Biochemist: The target is glutathione S-transferase omega-like 2 from Schizosaccharomyces pombe, specifically its GST C-terminal domain: PSSLRTKIDELNDYFYDTVNNGVYKTGFATTAEAYEKNVRVVFQGLDRLEQVLKESKGPFLLGDHLTETDVRLYTTIVRFDPVYVQHFKCNIGTIRHNYPHINQWLKRLYWKHPAFHETTDFKHIKCHY

The starting binder is this nanobody, numbered sequentially along its chain: QVQLVESGGGLVQAGGSLRLSCAVSGRTSSIFIMGWFRQAPGKEREFVAGILAEIGGSYVADSAKGRFTISRDNAKNSVYLQMDSLKPEDTALYYCAAKAKDSSGPGFSLEAVNYWGQGTQVTVSS

Folding the sequences together gives this model.
């Protein structure tokens, strides 16, 4: 809904920088110093996402309504453990073990919302990595 | 084994453009990251741009951001570096690089790269 536009823009910008692009900043880091800096930013972003989902009044980031922020984050989070933790060494923690609210949110989107279920290809993701 | 062969280098005026190509052959399914490094005379080899071999996410070094674009063509097993708005400081030997899926070490450091091409010279005159 348009009433959420300002929050959507703020969360999109923050999570794009820290999570969506942050995994690439970490994976392409060319020095140990850059790696350390970038990986901490990724997990700061995940810490905030965990808190947002913990405090949400509904099944989505901003409550009862699915927004573009949920859709955008889903693409990175669904790949996080099998691709970014394993291959980019974004490994301070995992979604499965260290972020229960994010993990629950991911499962809800995949299993209860056909659009996400129909567009996620776990076999392709896992077979490549 | 994986083999990388660069092409497309040459002499260009400042402000001009070049497109580098890297043809990839061999066990291409083992590759996780492809990218470009460069080495100017008297300097260390440095990262320019990288791309995930299968899923397509890419990253460009700050010195080239907004000017260079990395892309791939899986049908041709090739990776490209489009270089626009070239400056004399872009003059260097440009190397194609690949990191295997089972490589040790984080990131795309020189130590993490498993395969290098021979390099192609880019010279930008003022």
């Amino acid at each position: 809904p348009s009433s959420l536009r300002t929050k959507i823009d703020e969360l999109n910008d923050y999570f794009y920088d820290t999570v969506n692009n942050g995994v690439y900043k970490t994976g392409f880091a060319t020095t140990a110093e850059a790696y350390e800096k970038n990986v901490r930013v990724v997990f700061q972003g995940l810490d905030r996402l965990e808190q947002v989902l913990k405090e949400s009044k509904g099944p989505f980031l901003l409550g009862d309504h699915l927004t573009e922020t949920d859709v955008r984050l889903y693409t990175t989070i669904v790949r996080f453990d099998p691709v970014y933790v394993q291959h980019f060494k974004c490994n301070i923690g995992t979604i499965r073990h260290n972020y229960p609210h994010i993990n629950q949110w991911l499962k809800r989107l995949y299993w209860k919302h056909p659009a996400f279920h129909e567009t996620t290809d776990f076999k392709h993701i896992k077979c490549h990595y | 084994q994986v083999q990388l062969v660069e092409s497309g280098g040459g002499l260009v005026q400042a402000g001009g453009s070049l497109r580098l190509s890297c043809a990839v052959s061999g066990r291409t399914s083992s590759i996780f990251i492809m990218g470009w490094f460069r080495q100017a005379p008297g300097k260390e080899r440095e990262f320019v741009a990288g791309i995930l071999a299968e899923i397509g996410g890419s990253y460009v070094a700050d010195s080239a951001k907004g000017r260079f674009t990395i892309s791939r063509d899986n049908a041709k097993n090739s990776v490209y570096l489009q270089m626009d708005s070239l400056k004399p400081e872009d003059t260097a030997l440009y190397y194609c690089a690949a990191k295997a899926k089972d490589s040790s070490g984080p990131g795309f450091s020189l130590e993490a790269v498993n395969y290098w091409g021979q390099g192609t010279q880019v010279t930008v005159s003022s």

Structural biologist: Every structure and effect on binding here is a model's prediction, presumably a reasonable guess, and none is measured.

Biochemist: What does L52Y do in the binder's CDR2?

Structural biologist: It is predicted to be damaging. Tyrosine is bulkier and more polar than leucine, but neither version has a reliable placement on the target, so contacts cannot explain the result. The starting design remains the parent.

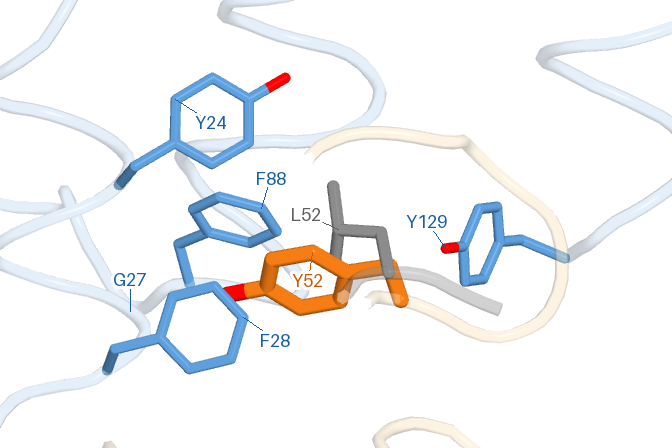
L52Y, with the old side chain in gray, the new one in orange, and target residues including Tyr24, Phe28 and Phe88 in blue. In every panel, a dashed line is a polar contact in that particular model; a bond that most other predictions lack is treated as absent in the text.

Biochemist: And G50I, in the same loop?

Structural biologist: The prediction is that it is damaging. A branched side chain might crowd a spot where glycine takes almost no room, though that is a guess while the docking stays uncertain. It is not kept.

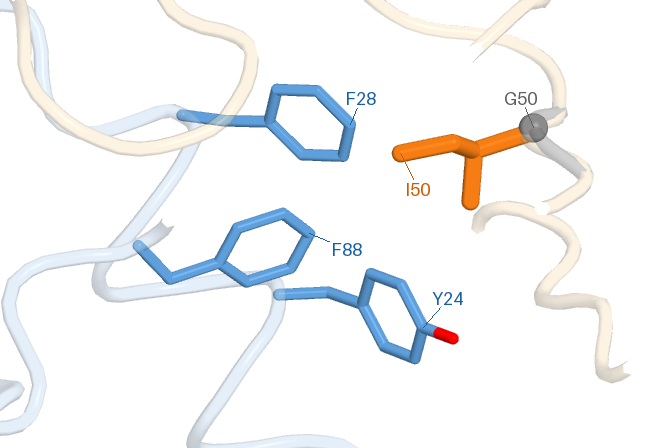
G50I, with the old binder laid onto the new pose, near target Tyr24, Phe28 and Phe88.

Biochemist: What about E54D, also in CDR2?

Structural biologist: It is predicted to be tolerated, with no real change. Aspartate keeps the negative charge on a shorter side chain, and the nanobody still has no settled position. The parent stays.

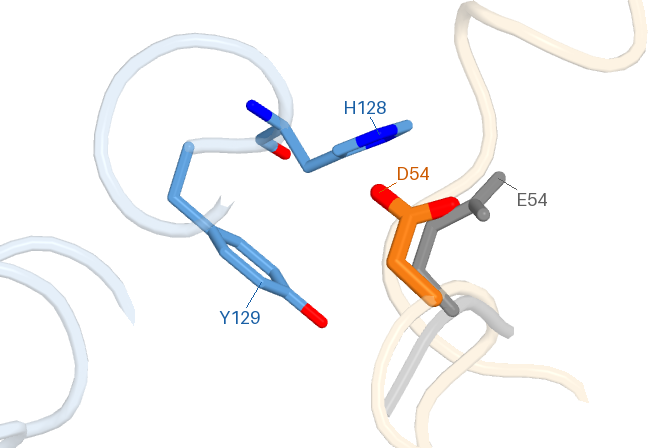
E54D with target His128 and Tyr129.

Biochemist: How does A100L fare in CDR3?

Structural biologist: This mutation is predicted to be advantageous, and gives us a new parent. The nanobody can now be placed on the target, yet Leu100 makes no consistent contact with it. Perhaps the larger hydrophobic side chain supports the loop's shape from within the binder.

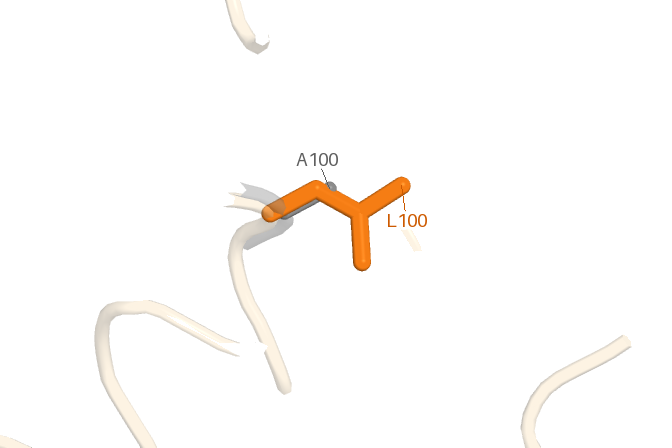
A100L, with no target residue close enough to be drawn.

Biochemist: Back in CDR2, what happens with G57V?

Structural biologist: It is predicted to be damaging, so we leave it behind. The parent's Gly57 grazes target Tyr24, and with valine the whole docking becomes uncertain. The loop may need glycine's small size or its wider range of backbone angles.

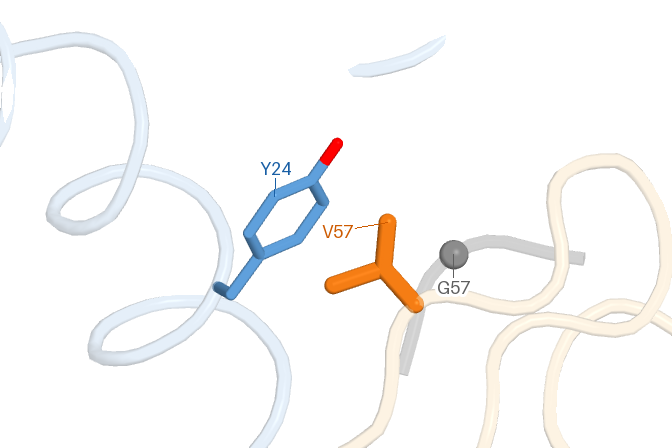
G57V with target Tyr24.

Biochemist: Suppose that loop takes I55E and G57A together?

Structural biologist: The pair is predicted to be damaging and is dropped. In the parent, Ile55 lightly touches target Arg79 and Tyr84, and Gly57 brushes Tyr24; the variant has no dependable placement. Glutamate could in principle pair with the arginine, but it also replaces a hydrophobic side chain. This round cannot separate the two mutations.

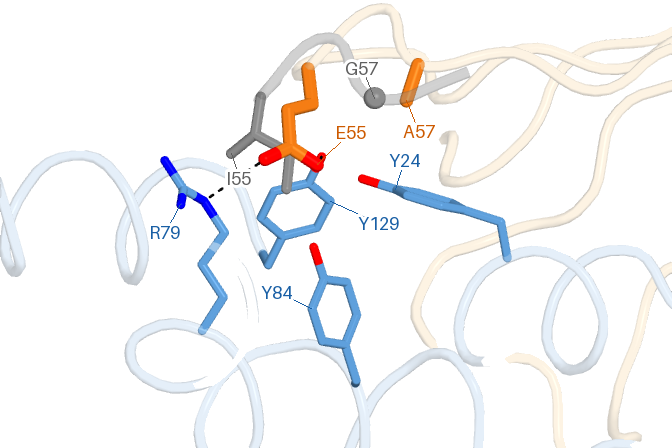
I55E and G57A with target Tyr24, Arg79, Tyr84 and Tyr129.

Biochemist: What comes of G107S in CDR3?

Structural biologist: It is predicted to be severely damaging, and the parent stands. Gly107 skims target Thr26, Gly27 and Ala29, where a helix gives way to a loop. With serine, the model no longer settles on a binding position. I infer that this close approach depends on glycine's compactness or flexibility.

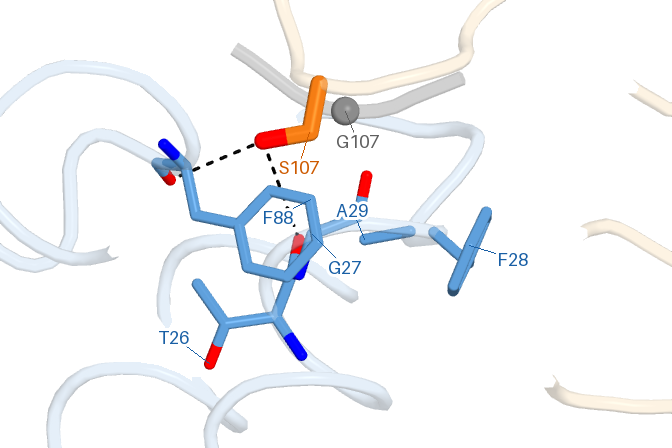
G107S with target Thr26, Gly27, Phe28 and Ala29.

Biochemist: And G57A on its own?

Structural biologist: That is predicted to be damaging and is not retained. Glycine's light contact with target Tyr24 again gives way to uncertain docking. Since even a methyl group is unwelcome, the position probably needs glycine itself. G57A could thus account for the earlier pair's result, leaving I55E unjudged.

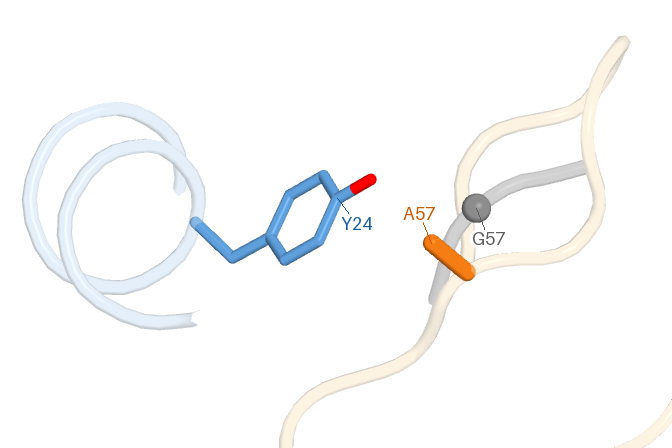
G57A with target Tyr24.

Biochemist: What about L100S with E111S, both in CDR3?

Structural biologist: Together they are predicted to be damaging, so neither carries forward. Neither Leu100 nor Glu111 consistently touches the target, yet the variant loses its defined placement. That fits a supporting role for leucine, although removing the glutamate could matter too.

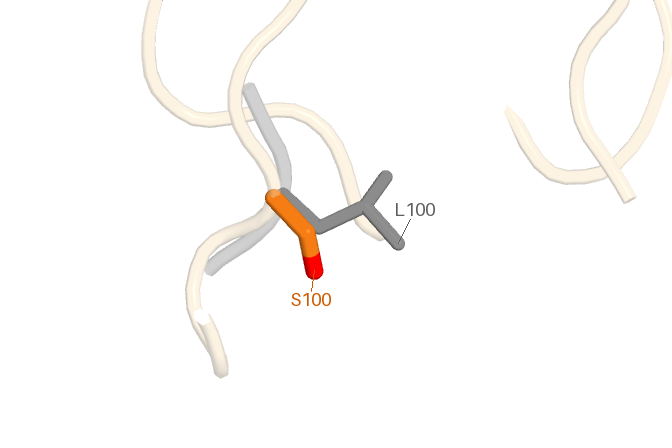
L100S, with no target residue close enough to be drawn.

Biochemist: How does the round with L52A in CDR2 turn out?

Structural biologist: It is predicted to be advantageous and becomes the parent. Leu52 rests against target Tyr24 and Phe88, whereas alanine only grazes Phe28 and Phe88. Less contact here apparently suits the design. With tyrosine having fared worse earlier, I suspect a small side chain lets the rest of the binder settle against these rings.

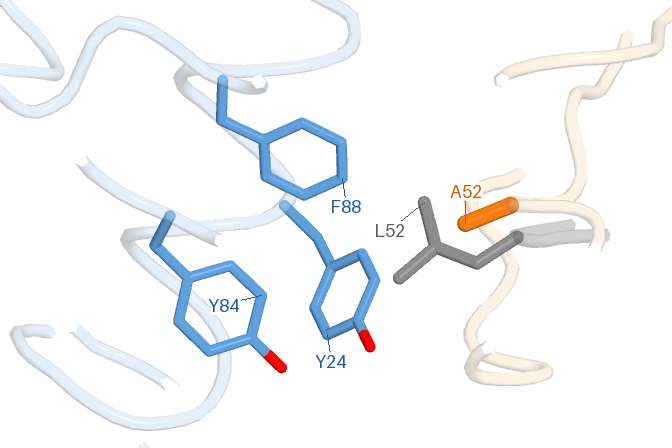
L52A with target Tyr24, Tyr84 and Phe88.

Biochemist: What follows from S29F in CDR1 plus G105Y in CDR3?

Structural biologist: The combination is predicted to be advantageous, and both mutations join the parent. Neither new ring makes a lasting target contact, and Gly105's slight touch on target Lys89 disappears.

Elsewhere, binder Ala52 now nestles against target Phe88, binder Ala53 meets target Tyr129, and binder Ser103 gains a backbone hydrogen bond to target Lys89. Binder Phe32 leaves target His87 and Phe88. The benefit may come from rearranged loops, and neither mutation can be credited alone.

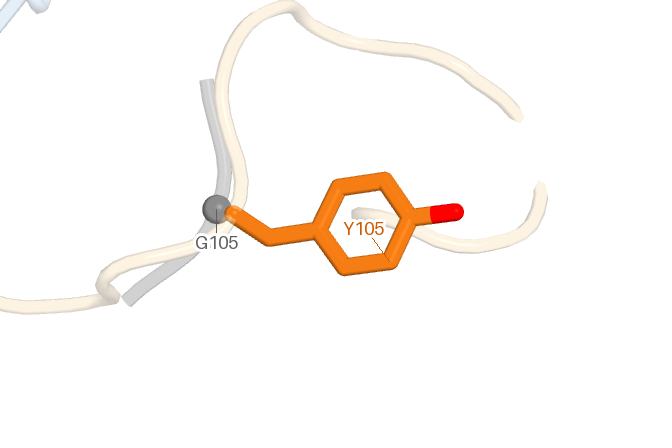
G105Y, with no target residue close enough to be drawn.

Biochemist: What does S103N do in CDR3?

Structural biologist: It is predicted to be tolerated, with no gain, so the parent keeps serine. Both residues make the backbone hydrogen bond to target Lys89, which plausibly explains why exchanging these small polar side chains matters little.

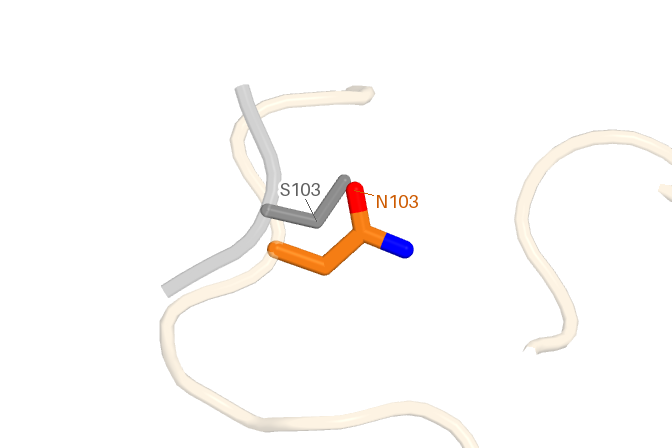
S103N, with no target residue close enough to be drawn.

Biochemist: And A53V in CDR2?

Structural biologist: The model predicts it to be advantageous, and it enters the parent. Ala53 lies against target Tyr129, while valine has no persistent target contact, so the contacts do not explain the gain. Its branched side chain might restrict the loop usefully.

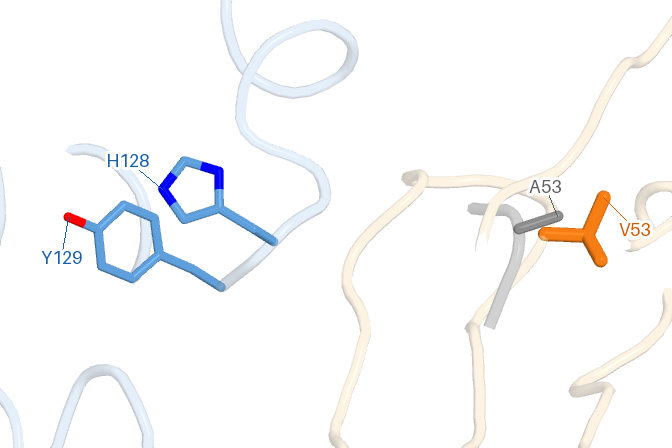
A53V with target His128 and Tyr129.

Biochemist: Where does D102S in CDR3 leave us?

Structural biologist: With the same parent, as it is predicted to be tolerated without improving anything. Aspartate brushes target His87, and serine brushes target Lys89 instead. The negative charge seems dispensable at this marginal contact.

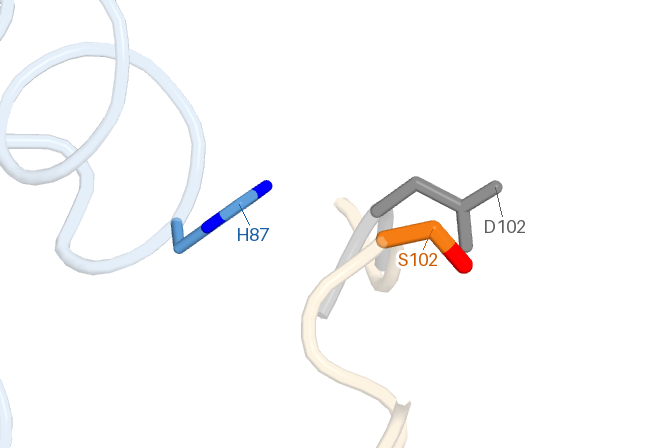
D102S with target His87.

Biochemist: What about G107R, in that same loop?

Structural biologist: It is predicted to be damaging and is set aside. Glycine skims target Thr26, Gly27 and Ala29, while arginine reaches over to lie against target Thr31, Ala32 and Tyr35. Binder Ile55 gains contact with target Tyr24, but binder Ser109 loses target Thr30. Because little serine also hurts at position 107, bulk alone is an unlikely explanation. The loop probably prefers a backbone shape that glycine allows.

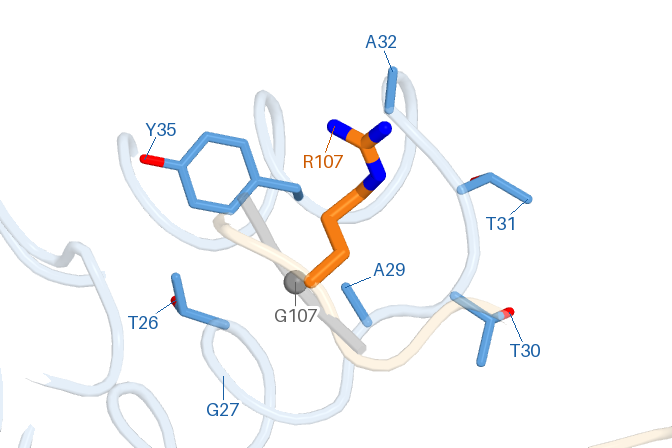
G107R with target Thr26, Gly27, Ala29, Thr30, Thr31, Ala32 and Tyr35.

Biochemist: How does S58W fare in CDR2?

Structural biologist: It is predicted to be tolerated, making no appreciable difference, and is not adopted. Tryptophan only grazes target Tyr24, just as serine does. There appears to be room for the ring, but nothing useful for it to cover.

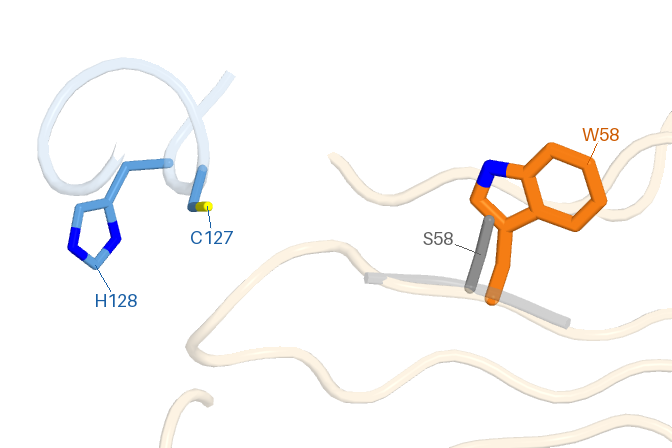
S58W with target Cys127 and His128.

Biochemist: And G50Y together with E54D, both in CDR2?

Structural biologist: They are predicted to be severely damaging, and the parent is unchanged. Gly50 lightly touches target Phe28, and Glu54 grazes target His87 and His124; the variant cannot be placed reliably. I suspect tyrosine crowds Phe28, since isoleucine at position 50 also hurts and E54D alone is tolerated. Those comparisons involve the starting design, however, so they do not settle the cause here.

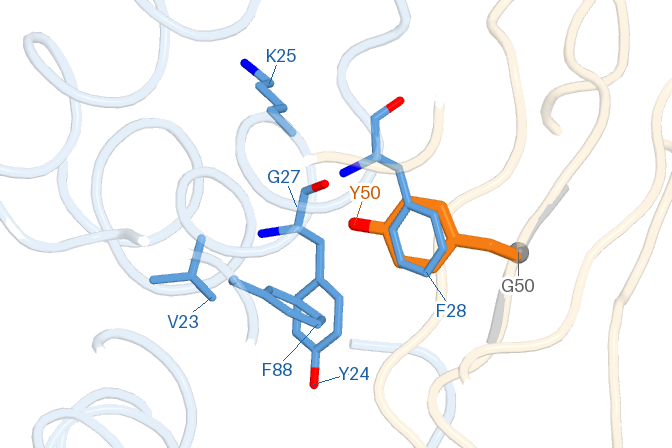
G50Y, with the variant laid onto the earlier design's pose, near target Tyr24, Gly27, Phe28 and Phe88.

Biochemist: Which design comes out best overall?

Structural biologist: The one carrying S29F, L52A, A53V, A100L and G105Y. It is predicted to be far better than the start, with a confidently modelled interface. Its sequence is: QVQLVESGGGLVQAGGSLRLSCAVSGRTFSIFIMGWFRQAPGKEREFVAGIAVEIGGSYVADSAKGRFTISRDNAKNSVYLQMDSLKPEDTALYYCAAKLKDSSYPGFSLEAVNYWGQGTQVTVSS

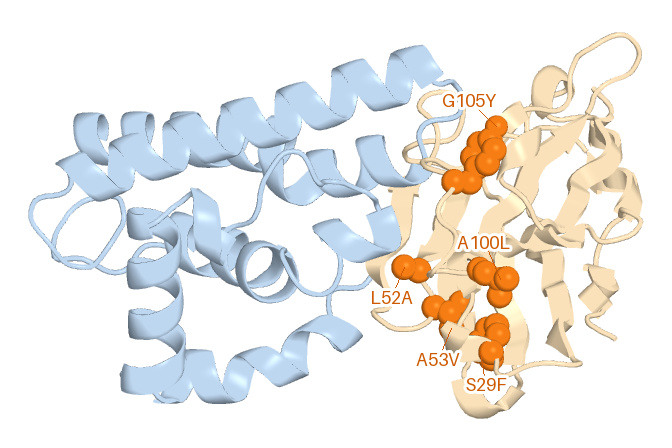
The whole final complex, with the target in pale blue, the binder in pale orange, and side chains that differ from the start as orange spheres.

Biochemist: So what does this target want from a binder?

Structural biologist: The predictions favor hydrophobic and aromatic side chains around its exposed rings. Target Phe28 is central, covered by binder Ile33, framework Phe47, Tyr59 and Phe108. Target Phe88 takes binder Ile33 and the small Ala52. Binder Tyr59 also lies along target Asn21, Tyr24 and Lys25, while binder Ile55 meets target Arg79, Val83 and Tyr84.

CDR3 adds close packing and backbone hydrogen bonds. Its Lys101 rests on target His87, its Pro106 on target Tyr35 and Lys89, and its Ser109 on target Thr30, which binder Phe47 also touches. Binder Ser103 hydrogen-bonds to target Lys89, and the backbones of binder Phe108 and target Ala29 bond to each other. Most of these roles come from the modelled structure, without a mutation to test them.

The predictions also favor leucine at binder position 100, valine at 53 and the Phe29 and Tyr105 pair, all probably acting indirectly. Positions 58, 102 and 103 accept the substitutions tried, without benefit. What they argue against is bulk at binder position 52 and replacing the glycines at 57, 107 and probably 50, even when a larger side chain would touch more of the target.